Fitting an antibody to a bacterial DUF5615 protein

How does an antibody hold a surface that is both oily and charged? This site on a bacterial DUF5615 domain-containing protein spans two helical stretches and a short loop, where phenylalanine, methionine and leucines lie among several glutamates. Covering nonpolar groups is generally favorable, but taking water away from a charge has a cost.

The target sequence is: MKIWVDAQLPPTLASWLTETFGLEASALRDLGLRDAQDMEIFGAARAENVVIITKDSDFIDLVCRLGSPPQILWLTCGNVTNRNLRKLLMATLPNALEQLQQGEMIVEITNTP

The starting antibody Fv is: VH: QVQLQESGPGLVKPSETLSLTCTVSGFSITENFWHWVRQAPGKGLEWLGVIWGGGNTRYNTPFTSRLTISVDTSKNQFSLKLSSVTAADTAVYYCARTPSGAFDHWGQGTLVTVSS VL: EIVLTQSPDFQSVTPKEKVTITCRASQSISKSLHWYQQKPDQSPKLLIKHISTLESGIPSRFSGSGSGTDFTLTINSLEAEDAATYYCQQHDFFSDTFGQGTKLEIK

Here is the predicted structure of the unmutated complex.
Amino acid sequence: MKIWVDAQLPPTLASWLTETFGLEASALRDLGLRDAQDMEIFGAARAENVVIITKDSDFIDLVCRLGSPPQILWLTCGNVTNRNLRKLLMATLPNALEQLQQGEMIVEITNTP
Amino acid sequence: QVQLQESGPGLVKPSETLSLTCTVSGFSITENFWHWVRQAPGKGLEWLGVIWGGGNTRYNTPFTSRLTISVDTSKNQFSLKLSSVTAADTAVYYCARTPSGAFDHWGQGTLVTVSS
Amino acid sequence: EIVLTQSPDFQSVTPKEKVTITCRASQSISKSLHWYQQKPDQSPKLLIKHISTLESGIPSRFSGSGSGTDFTLTINSLEAEDAATYYCQQHDFFSDTFGQGTKLEIK
């Protein structure tokens, strides 16, 4: 499973995902896509059949309109520290990855009502 | 300093349930991933399953029908129950931790013998 | 499921030799390949994590390399205390897998 980490997320998240979960994860800045438009990122992600991890609902709108691939892991946890984001992902990400593996187009992770 | 210690009966009768507990000290069990691994006499390491996030579990495929891993956060412990045991379940059982995908801390291991 | 196959299963070795142990994965894996040493009647001990990162306190004669499906543990200038069984392990968010082990004995 290949993961792309949106530029609005901490740049160290990709290396942490690789180490902690055995994933192939890359930050958009390391792919030369830091300043790319959402449609360009979406098209590249479709070509590579990746999962985009993002807080941005624009990718949700794109996948609803254009279909998968890519799949979206949508973080709706608000503004959290890097430490608290990692704690949340430790607790929730294995189940979310399982849903993505089963073919869910969008999986949401939240920690607040 | 993180320490893990297995405890439980060393002898279990065939068809009964093997039950072990791992006591964790020096680290909160609500963080990281907590595993059971076993080793039959003279054989290699076999991963059994993992518990994390206060109750989420994943089991190795051959054990999904017989294995239950649970956690008691108030005691900082996690436990293994393996039902319907046979002589093939005789092994040293280890509890272990992974913070980042590698098992960096292991218990001393406890031998469980399945015999009449 | 990813299967890890180690080679050789057993090797009789002389001190000061260079020893190479291989681990082959049935599928390509990223960086989640780790190596352990287990001495008789002891728990496994982590040697190398993420293919090539030496764990704190492990002698520099141990090194790891590889990518894709082929991985190697190397012991440069073997010492008598290195007689043990060595395991590779792959971590996947769905499961963990160990190789079958490689036993090193001193001649």
């Amino acid at each position: 499973m290949k993961i792309w980490v949106d530029a609005q997320l901490p740049p160290t998240l990709a290396s942490w995902l690789t180490e902690t979960f055995g994933l192939e994860a890359s930050a958009l800045r390391d792919l030369g896509l830091r300043d790319a438009q959402d449609m360009e990122i979406f098209g590249a992600a479709r070509a590579e059949n990746v999962v985009i991890i993002t807080k941005d609902s624009d990718f949700i709108d794109l996948v609803c309109r254009l279909g998968s691939p890519p799949q979206i892991l949508w973080l709706t946890c608000g503004n959290v520290t890097n430490r608290n984001l990692r704690k949340l992902l430790m607790a929730t990400l294995p189940n979310a990855l399982e849903q993505l593996q089963q073919g869910e187009m969008i999986v949401e992770i939240t920690n607040t009502p | 300093q993180v320490q893990l210690q297995e405890s439980g009966p060393g002898l279990v009768k065939p068809s009964e349930t093997l039950s072990l507990t791992c006591t964790v000290s020096g680290f909160s069990i609500t963080e990281n991933f907590w595993h059971w691994v076993r080793q039959a006499p003279g054989k290699g390491l076999e991963w059994l399953g993992v518990i994390w996030g206060g109750g989420n579990t994943r089991y190795n495929t051959p054990f999904t029908s017989r294995l239950t891993i649970s956690v008691d956060t108030s005691k900082n412990q996690f436990s293994l129950k393996l039902s319907s045991v046979t002589a093939a379940d005789t092994a040293v059982y280890y509890c272990a931790r992974t913070p980042s995908g590698a098992f960096d801390h292991w218990g001393q291991g406890t031998l469980v013998t399945v015999s009449s | 499921e990813i299967v890890l196959t180690q080679s050789p299963d057993f090797q009789s070795v002389t001190p000061k030799e260079k020893v190479t142990i291989t681990c082959r994965a049935s599928q390509s894996i990223s960086k989640s390949l780790h190596w352990y040493q287990q001495k008789p009647d002891q728990s496994p001990k982590l040697l190398i994590k993420h293919i090539s990162t030496l764990e704190s306190g492990i002698p520099s004669r141990f090194s790891g390399s590889g990518s894709g499906t082929d991985f190697t543990l190397t012991i440069n200038s073997l010492e008598a205390e290195d007689a043990a069984t060595y395991y590779c392990q792959q971590h996947d968010f769905f499961s963990d897998t160990f190789g079958q082990g490689t036993k090193l004995e001193i001649k």

Antibody residues carry H: for the heavy chain or L: for the light chain and are numbered sequentially along each. Target residues have no prefix. Every structure and effect described here comes from a computed prediction of the interface, and none is measured. Each step is compared with the parent, the best design so far.

What happens when H:Ser100 to Leu is paired with L:Ser30 to Lys? The pair is expected to hurt. The heavy-chain serine, in CDR-H3, grazes Glu19 and Thr20, while the light-chain one, in CDR-L1, brushes Thr18, Leu23 and Glu24. Larger side chains may be hard to fit, but the variant cannot be placed reliably on the target, and neither swap can be blamed alone.

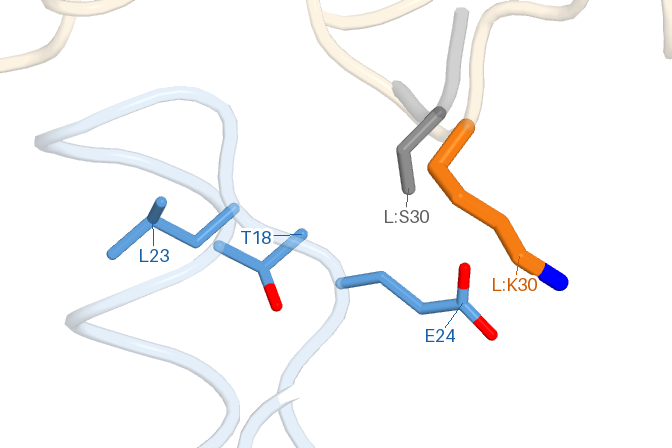
L:Ser30 to Lys beside Thr18, Leu23 and Glu24, with the old side chain gray, the new one orange and target residues blue. Only one of the repeated predictions is pictured each time, with dashes for its possible hydrogen bonds; the text follows the consensus of the predictions, so the two can differ.

How does H:Arg58 to Leu fare? This swap is expected to hurt. In the parent, the CDR-H2 arginine forms a salt bridge with Glu98. Leucine is shorter and uncharged, so losing that pairing is a likely cause, though the variant's binding geometry is uncertain.

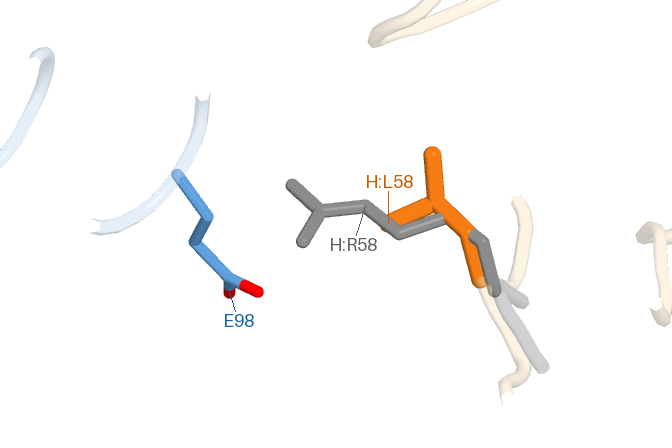
H:Arg58 to Leu, shown with target Glu98.

What about L:His50 to Tyr? It is expected to hurt as well. The histidine, in CDR-L2, rests against Glu19. A longer ring might fit poorly there, but no dependable structure emerges to show it.

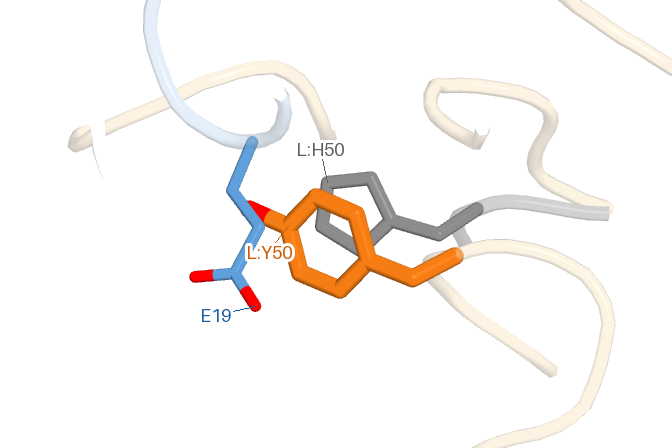
L:His50 to Tyr next to target Glu19.

What does H:Pro99 to Ile do in CDR-H3? The change is expected to hurt. Proline makes only glancing contact with Thr20, and the isoleucine variant has no clear placement. Isoleucine may give up proline's restraint on the loop without offering a useful contact in return.

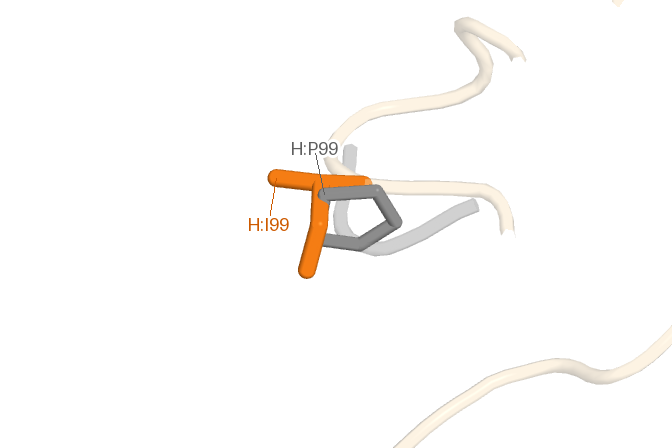
H:Pro99 to Ile, with the variant laid onto the parent's pose.

And H:Gly55 to Val together with H:Arg58 to Leu? These CDR-H2 swaps are expected to hurt. The glycine has no lasting contact with the target, while the arginine pairs with Glu98. The new contacts are uncertain, and since the arginine swap is unfavorable by itself, this step says little about valine.

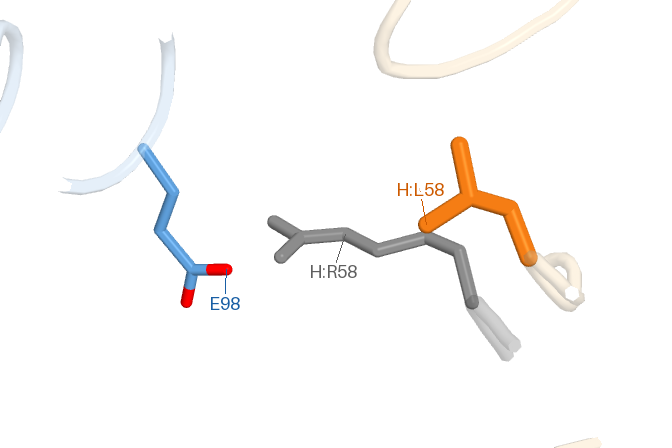
The H:Arg58 to Leu swap of this pair, near Glu98.

What comes of combining H:Arg58 to Asn with L:Phe93 to Val? The combination is expected to hurt. The CDR-L3 phenylalanine lies against Phe21, Leu23 and Leu97, and its backbone hydrogen-bonds to that of Phe21. Valine offers less nonpolar surface, and asparagine cannot make a salt bridge with Glu98. Either loss could matter, but the modelled complex is too uncertain to read.

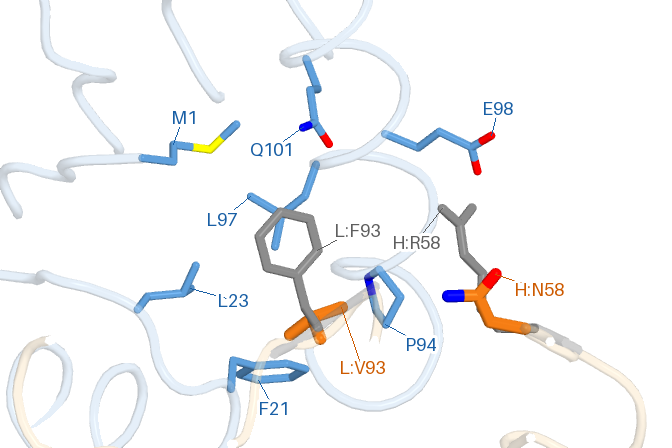
L:Phe93 to Val and H:Arg58 to Asn, with target residues including Phe21, Leu23, Leu97 and Glu98.

How do L:Ser32 to Tyr and L:Phe93 to His fare together? They are expected to hurt, so the starting design remains the parent. The CDR-L1 serine only skims Gly22, while the phenylalanine covers the nonpolar patch around Leu23. Histidine may be too polar for that patch, but with two swaps and no trustworthy placement, the tyrosine's effect is unknown.

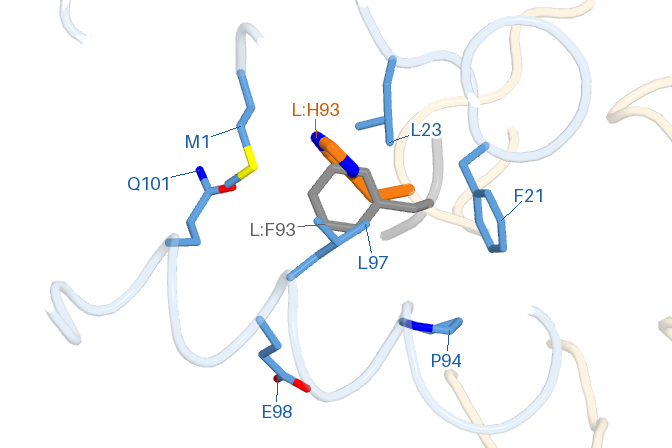
L:Phe93 to His laid onto the parent's pose, near Phe21, Leu23, Pro94 and Leu97.

What about H:Thr98 to Leu with L:Ser32 to Phe? This step is expected to help greatly, and both swaps pass into the new parent. Where serine just reached Gly22, phenylalanine spreads across Thr18, Gly22, Leu23 and Glu24. Glycine has no side chain, so a flat ring can lie close to the backbone there. Position H:98, in CDR-H3, makes no consistent target contact before or after. The ring is the more visible explanation, though this step cannot divide the credit.

The antibody also shifts on the target. H:Asn56 meets Pro94, L:Phe94 meets Met1, and L:Phe93 gains a backbone hydrogen bond with Gly22. Meanwhile L:His50 leaves Glu19, and L:His91 loses its hydrogen bond to the Thr20 backbone and its contact with Phe21.

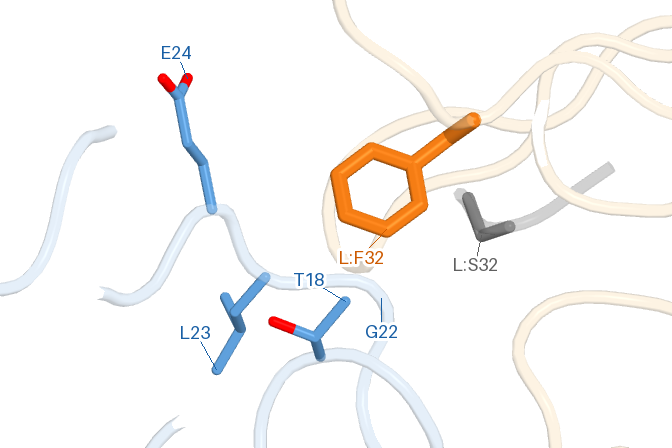
L:Ser32 to Phe with Thr18, Gly22, Leu23 and Glu24.

What does H:Pro99 to Tyr do in this parent? It is expected to help, and it is carried forward. Proline scarcely reaches Glu19, whereas tyrosine settles against it, plausibly because a ring can cover the carbon stretch of a glutamate while leaving its charge in water.

Elsewhere, the salt bridge from H:Arg58 to Glu98 is regained, and L:His91 hydrogen-bonds to the Phe21 backbone and rests on Gly22. L:Phe93 loses its backbone bonds to Phe21 and Gly22, and H:Asn56 moves off Pro94. The benefit may therefore reflect a wider readjustment.

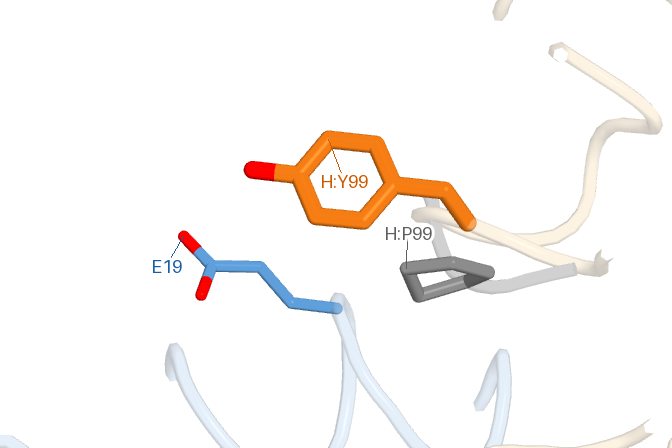
H:Pro99 to Tyr beside Glu19, with the old binder laid onto the new pose.

What happens with H:Tyr99 to Leu plus L:Phe94 to Val? The pair is expected to hurt badly. Leucine still contacts Glu19, but valine loses the hold that the CDR-L3 phenylalanine had on Leu97, Glu98 and Gln101, probably because it is too short to reach that helix. The hydrogen bond from L:Ser30 to Glu24 also disappears. Either swap could contribute to the drop.

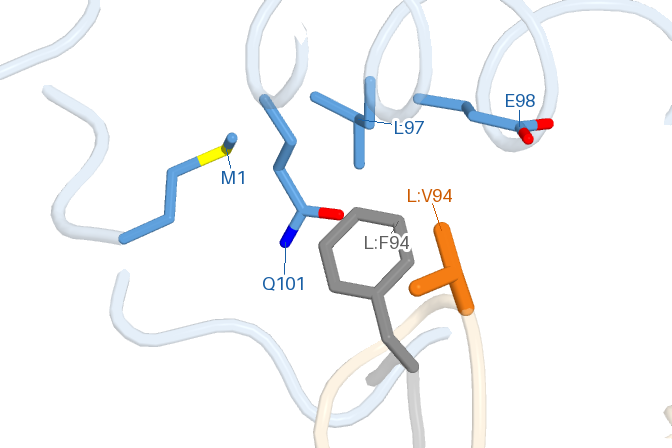
L:Phe94 to Val with Met1, Leu97, Glu98 and Gln101.

How about H:Trp52 to Leu alongside L:His91 to Tyr? These swaps are expected to hurt a great deal. In CDR-H2, leucine touches Pro94 as tryptophan did, though it has less surface to offer. In CDR-L3, histidine hydrogen-bonds to the backbones of both Phe21 and Gly22, while tyrosine stays against Gly22 but keeps only the Phe21 bond. Such modest contact changes do not fully explain so large a loss.

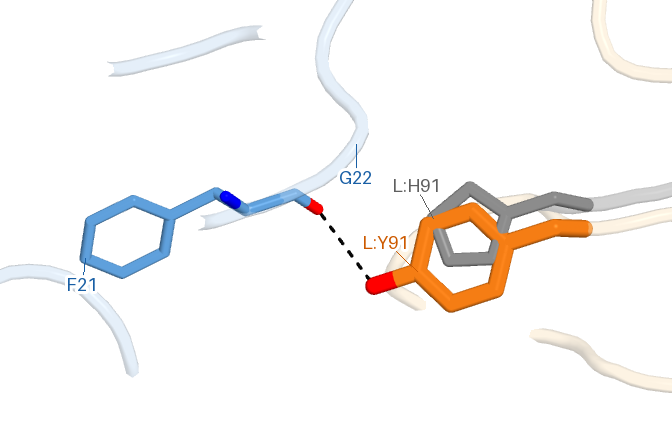
L:His91 to Tyr beside Phe21 and Gly22.

What follows from H:Phe33 to Trp and H:Asn56 to Leu? Together they are expected to hurt. The CDR-H1 phenylalanine sits against Thr20, Phe21 and Met90. Tryptophan hydrogen-bonds to the Thr20 backbone and contacts Phe21 and Pro94, but no longer Met90. Leucine also reaches Pro94, where asparagine only brushed Ala91, and L:His91 loses its bond to Phe21. The added bulk may disturb the fit by more than the new contacts repay.

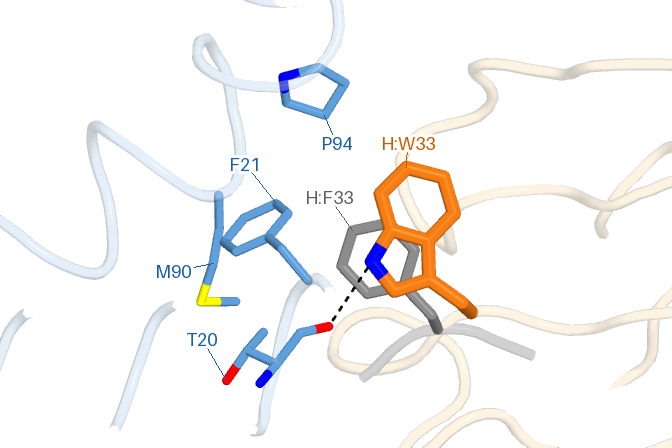
H:Phe33 to Trp among Thr20, Phe21, Met90 and Pro94.

How does L:Phe32 to Asn fare? The swap is expected to hurt severely. Asparagine makes a hydrogen bond to the Gly22 backbone but gives up the ring's packing across Thr18, Gly22, Leu23 and Glu24. As a lone swap, it shows that the phenylalanine matters to the prediction, and it suggests that broad coverage is worth more here than a polar bond that water could also supply.

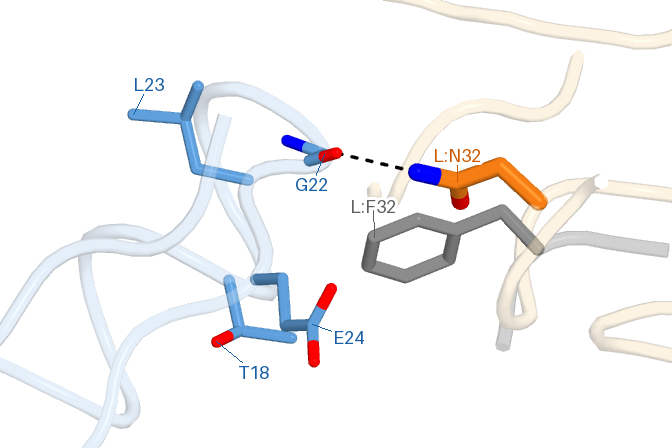
L:Phe32 to Asn with Thr18, Gly22, Leu23 and Glu24.

And L:Phe94 to His? This one is expected to hurt. Histidine stays against Glu98 and Gln101 and adds hydrogen bonds to both, yet it loses phenylalanine's contact with Leu97. Valine lacked that contact too, which suggests that reaching the nonpolar part of this helix is an important job for the position.

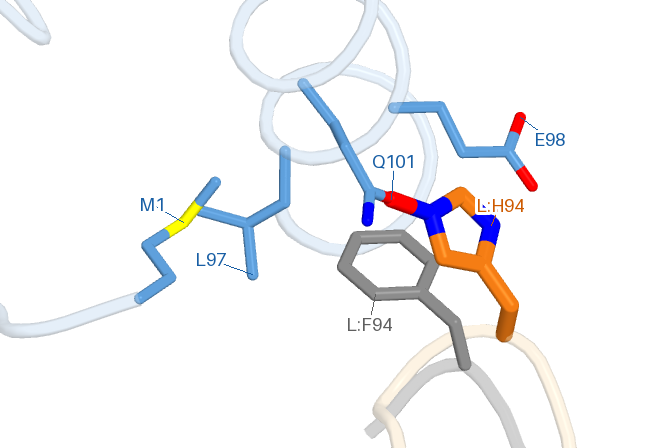
L:Phe94 to His near Met1, Leu97, Glu98 and Gln101.

What does H:Tyr99 to Leu do by itself? It is expected to hurt substantially. Tyrosine lies against Glu19, whereas leucine here hardly reaches it. This swap could thus account for much of the earlier loss alongside L:Phe94 to Val. Leucine did keep its Glu19 contact in that pair, so the ring's shape or hydroxyl may matter beyond simple contact.

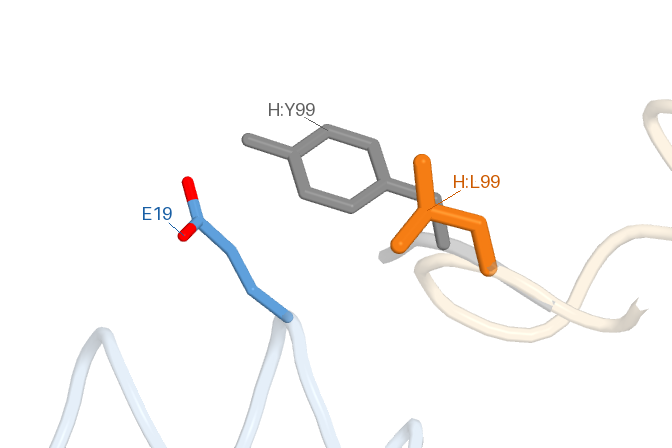
H:Tyr99 to Leu beside Glu19.

What about H:Phe33 to Ile? The swap is expected to help, and it is kept. Isoleucine preserves the contacts with Thr20, Phe21 and Met90, while H:Trp52 now reaches Phe21 and H:Asn56 returns to Pro94. A smaller nonpolar side chain may let these CDR-H2 neighbors close in, a reading that also fits the setback in the step with bulky tryptophan.

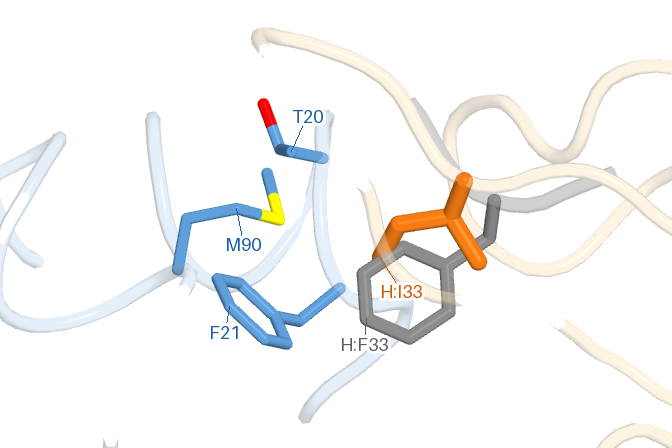
H:Phe33 to Ile with Thr20, Phe21 and Met90.

The best design in the series carries H:Phe33 to Ile, H:Thr98 to Leu, H:Pro99 to Tyr and L:Ser32 to Phe. It ranks far above the start, and its interface is predicted with confidence.

Its sequence is: VH: QVQLQESGPGLVKPSETLSLTCTVSGFSITENIWHWVRQAPGKGLEWLGVIWGGGNTRYNTPFTSRLTISVDTSKNQFSLKLSSVTAADTAVYYCARLYSGAFDHWGQGTLVTVSS VL: EIVLTQSPDFQSVTPKEKVTITCRASQSISKFLHWYQQKPDQSPKLLIKHISTLESGIPSRFSGSGSGTDFTLTINSLEAEDAATYYCQQHDFFSDTFGQGTKLEIK

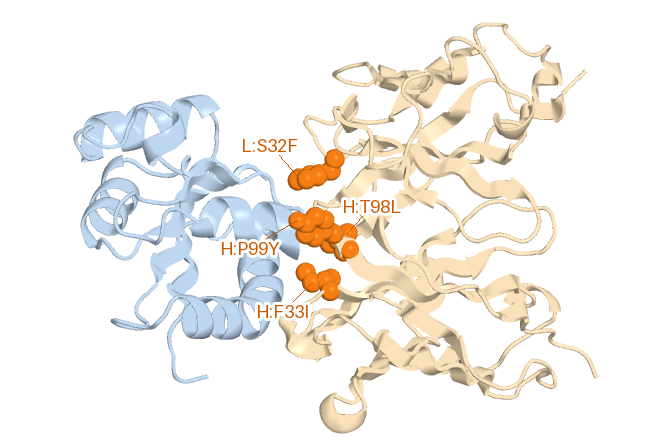
The final complex, with the target pale blue, the antibody pale orange and side chains that differ from the start as orange spheres.

For this target, the predictions favor broad side-chain packing supported by a few polar links. They favor aromatic rings at L:32 over the Gly22 loop, at H:99 against Glu19, and at L:94 along Leu97, Glu98 and Gln101. The nonpolar patch around Phe21, Met90 and Pro94 is best covered by a compact isoleucine at H:33 together with H:Trp52 and L:Phe93, although those two rings were changed only in paired swaps. The preferred polar links include H:Arg58 to Glu98, L:Ser30 to Glu24, L:His91 to the backbone of Phe21 and Gly22, and a backbone bond between H:Ser100 and Glu19.

The predictions argue against removing the positive charge at H:58, replacing the ring at H:99 with leucine and, less certainly, adding bulk at H:33. They also argue against trading the phenylalanines at L:32 and L:94 for smaller polar side chains, even when the trade brings new hydrogen bonds.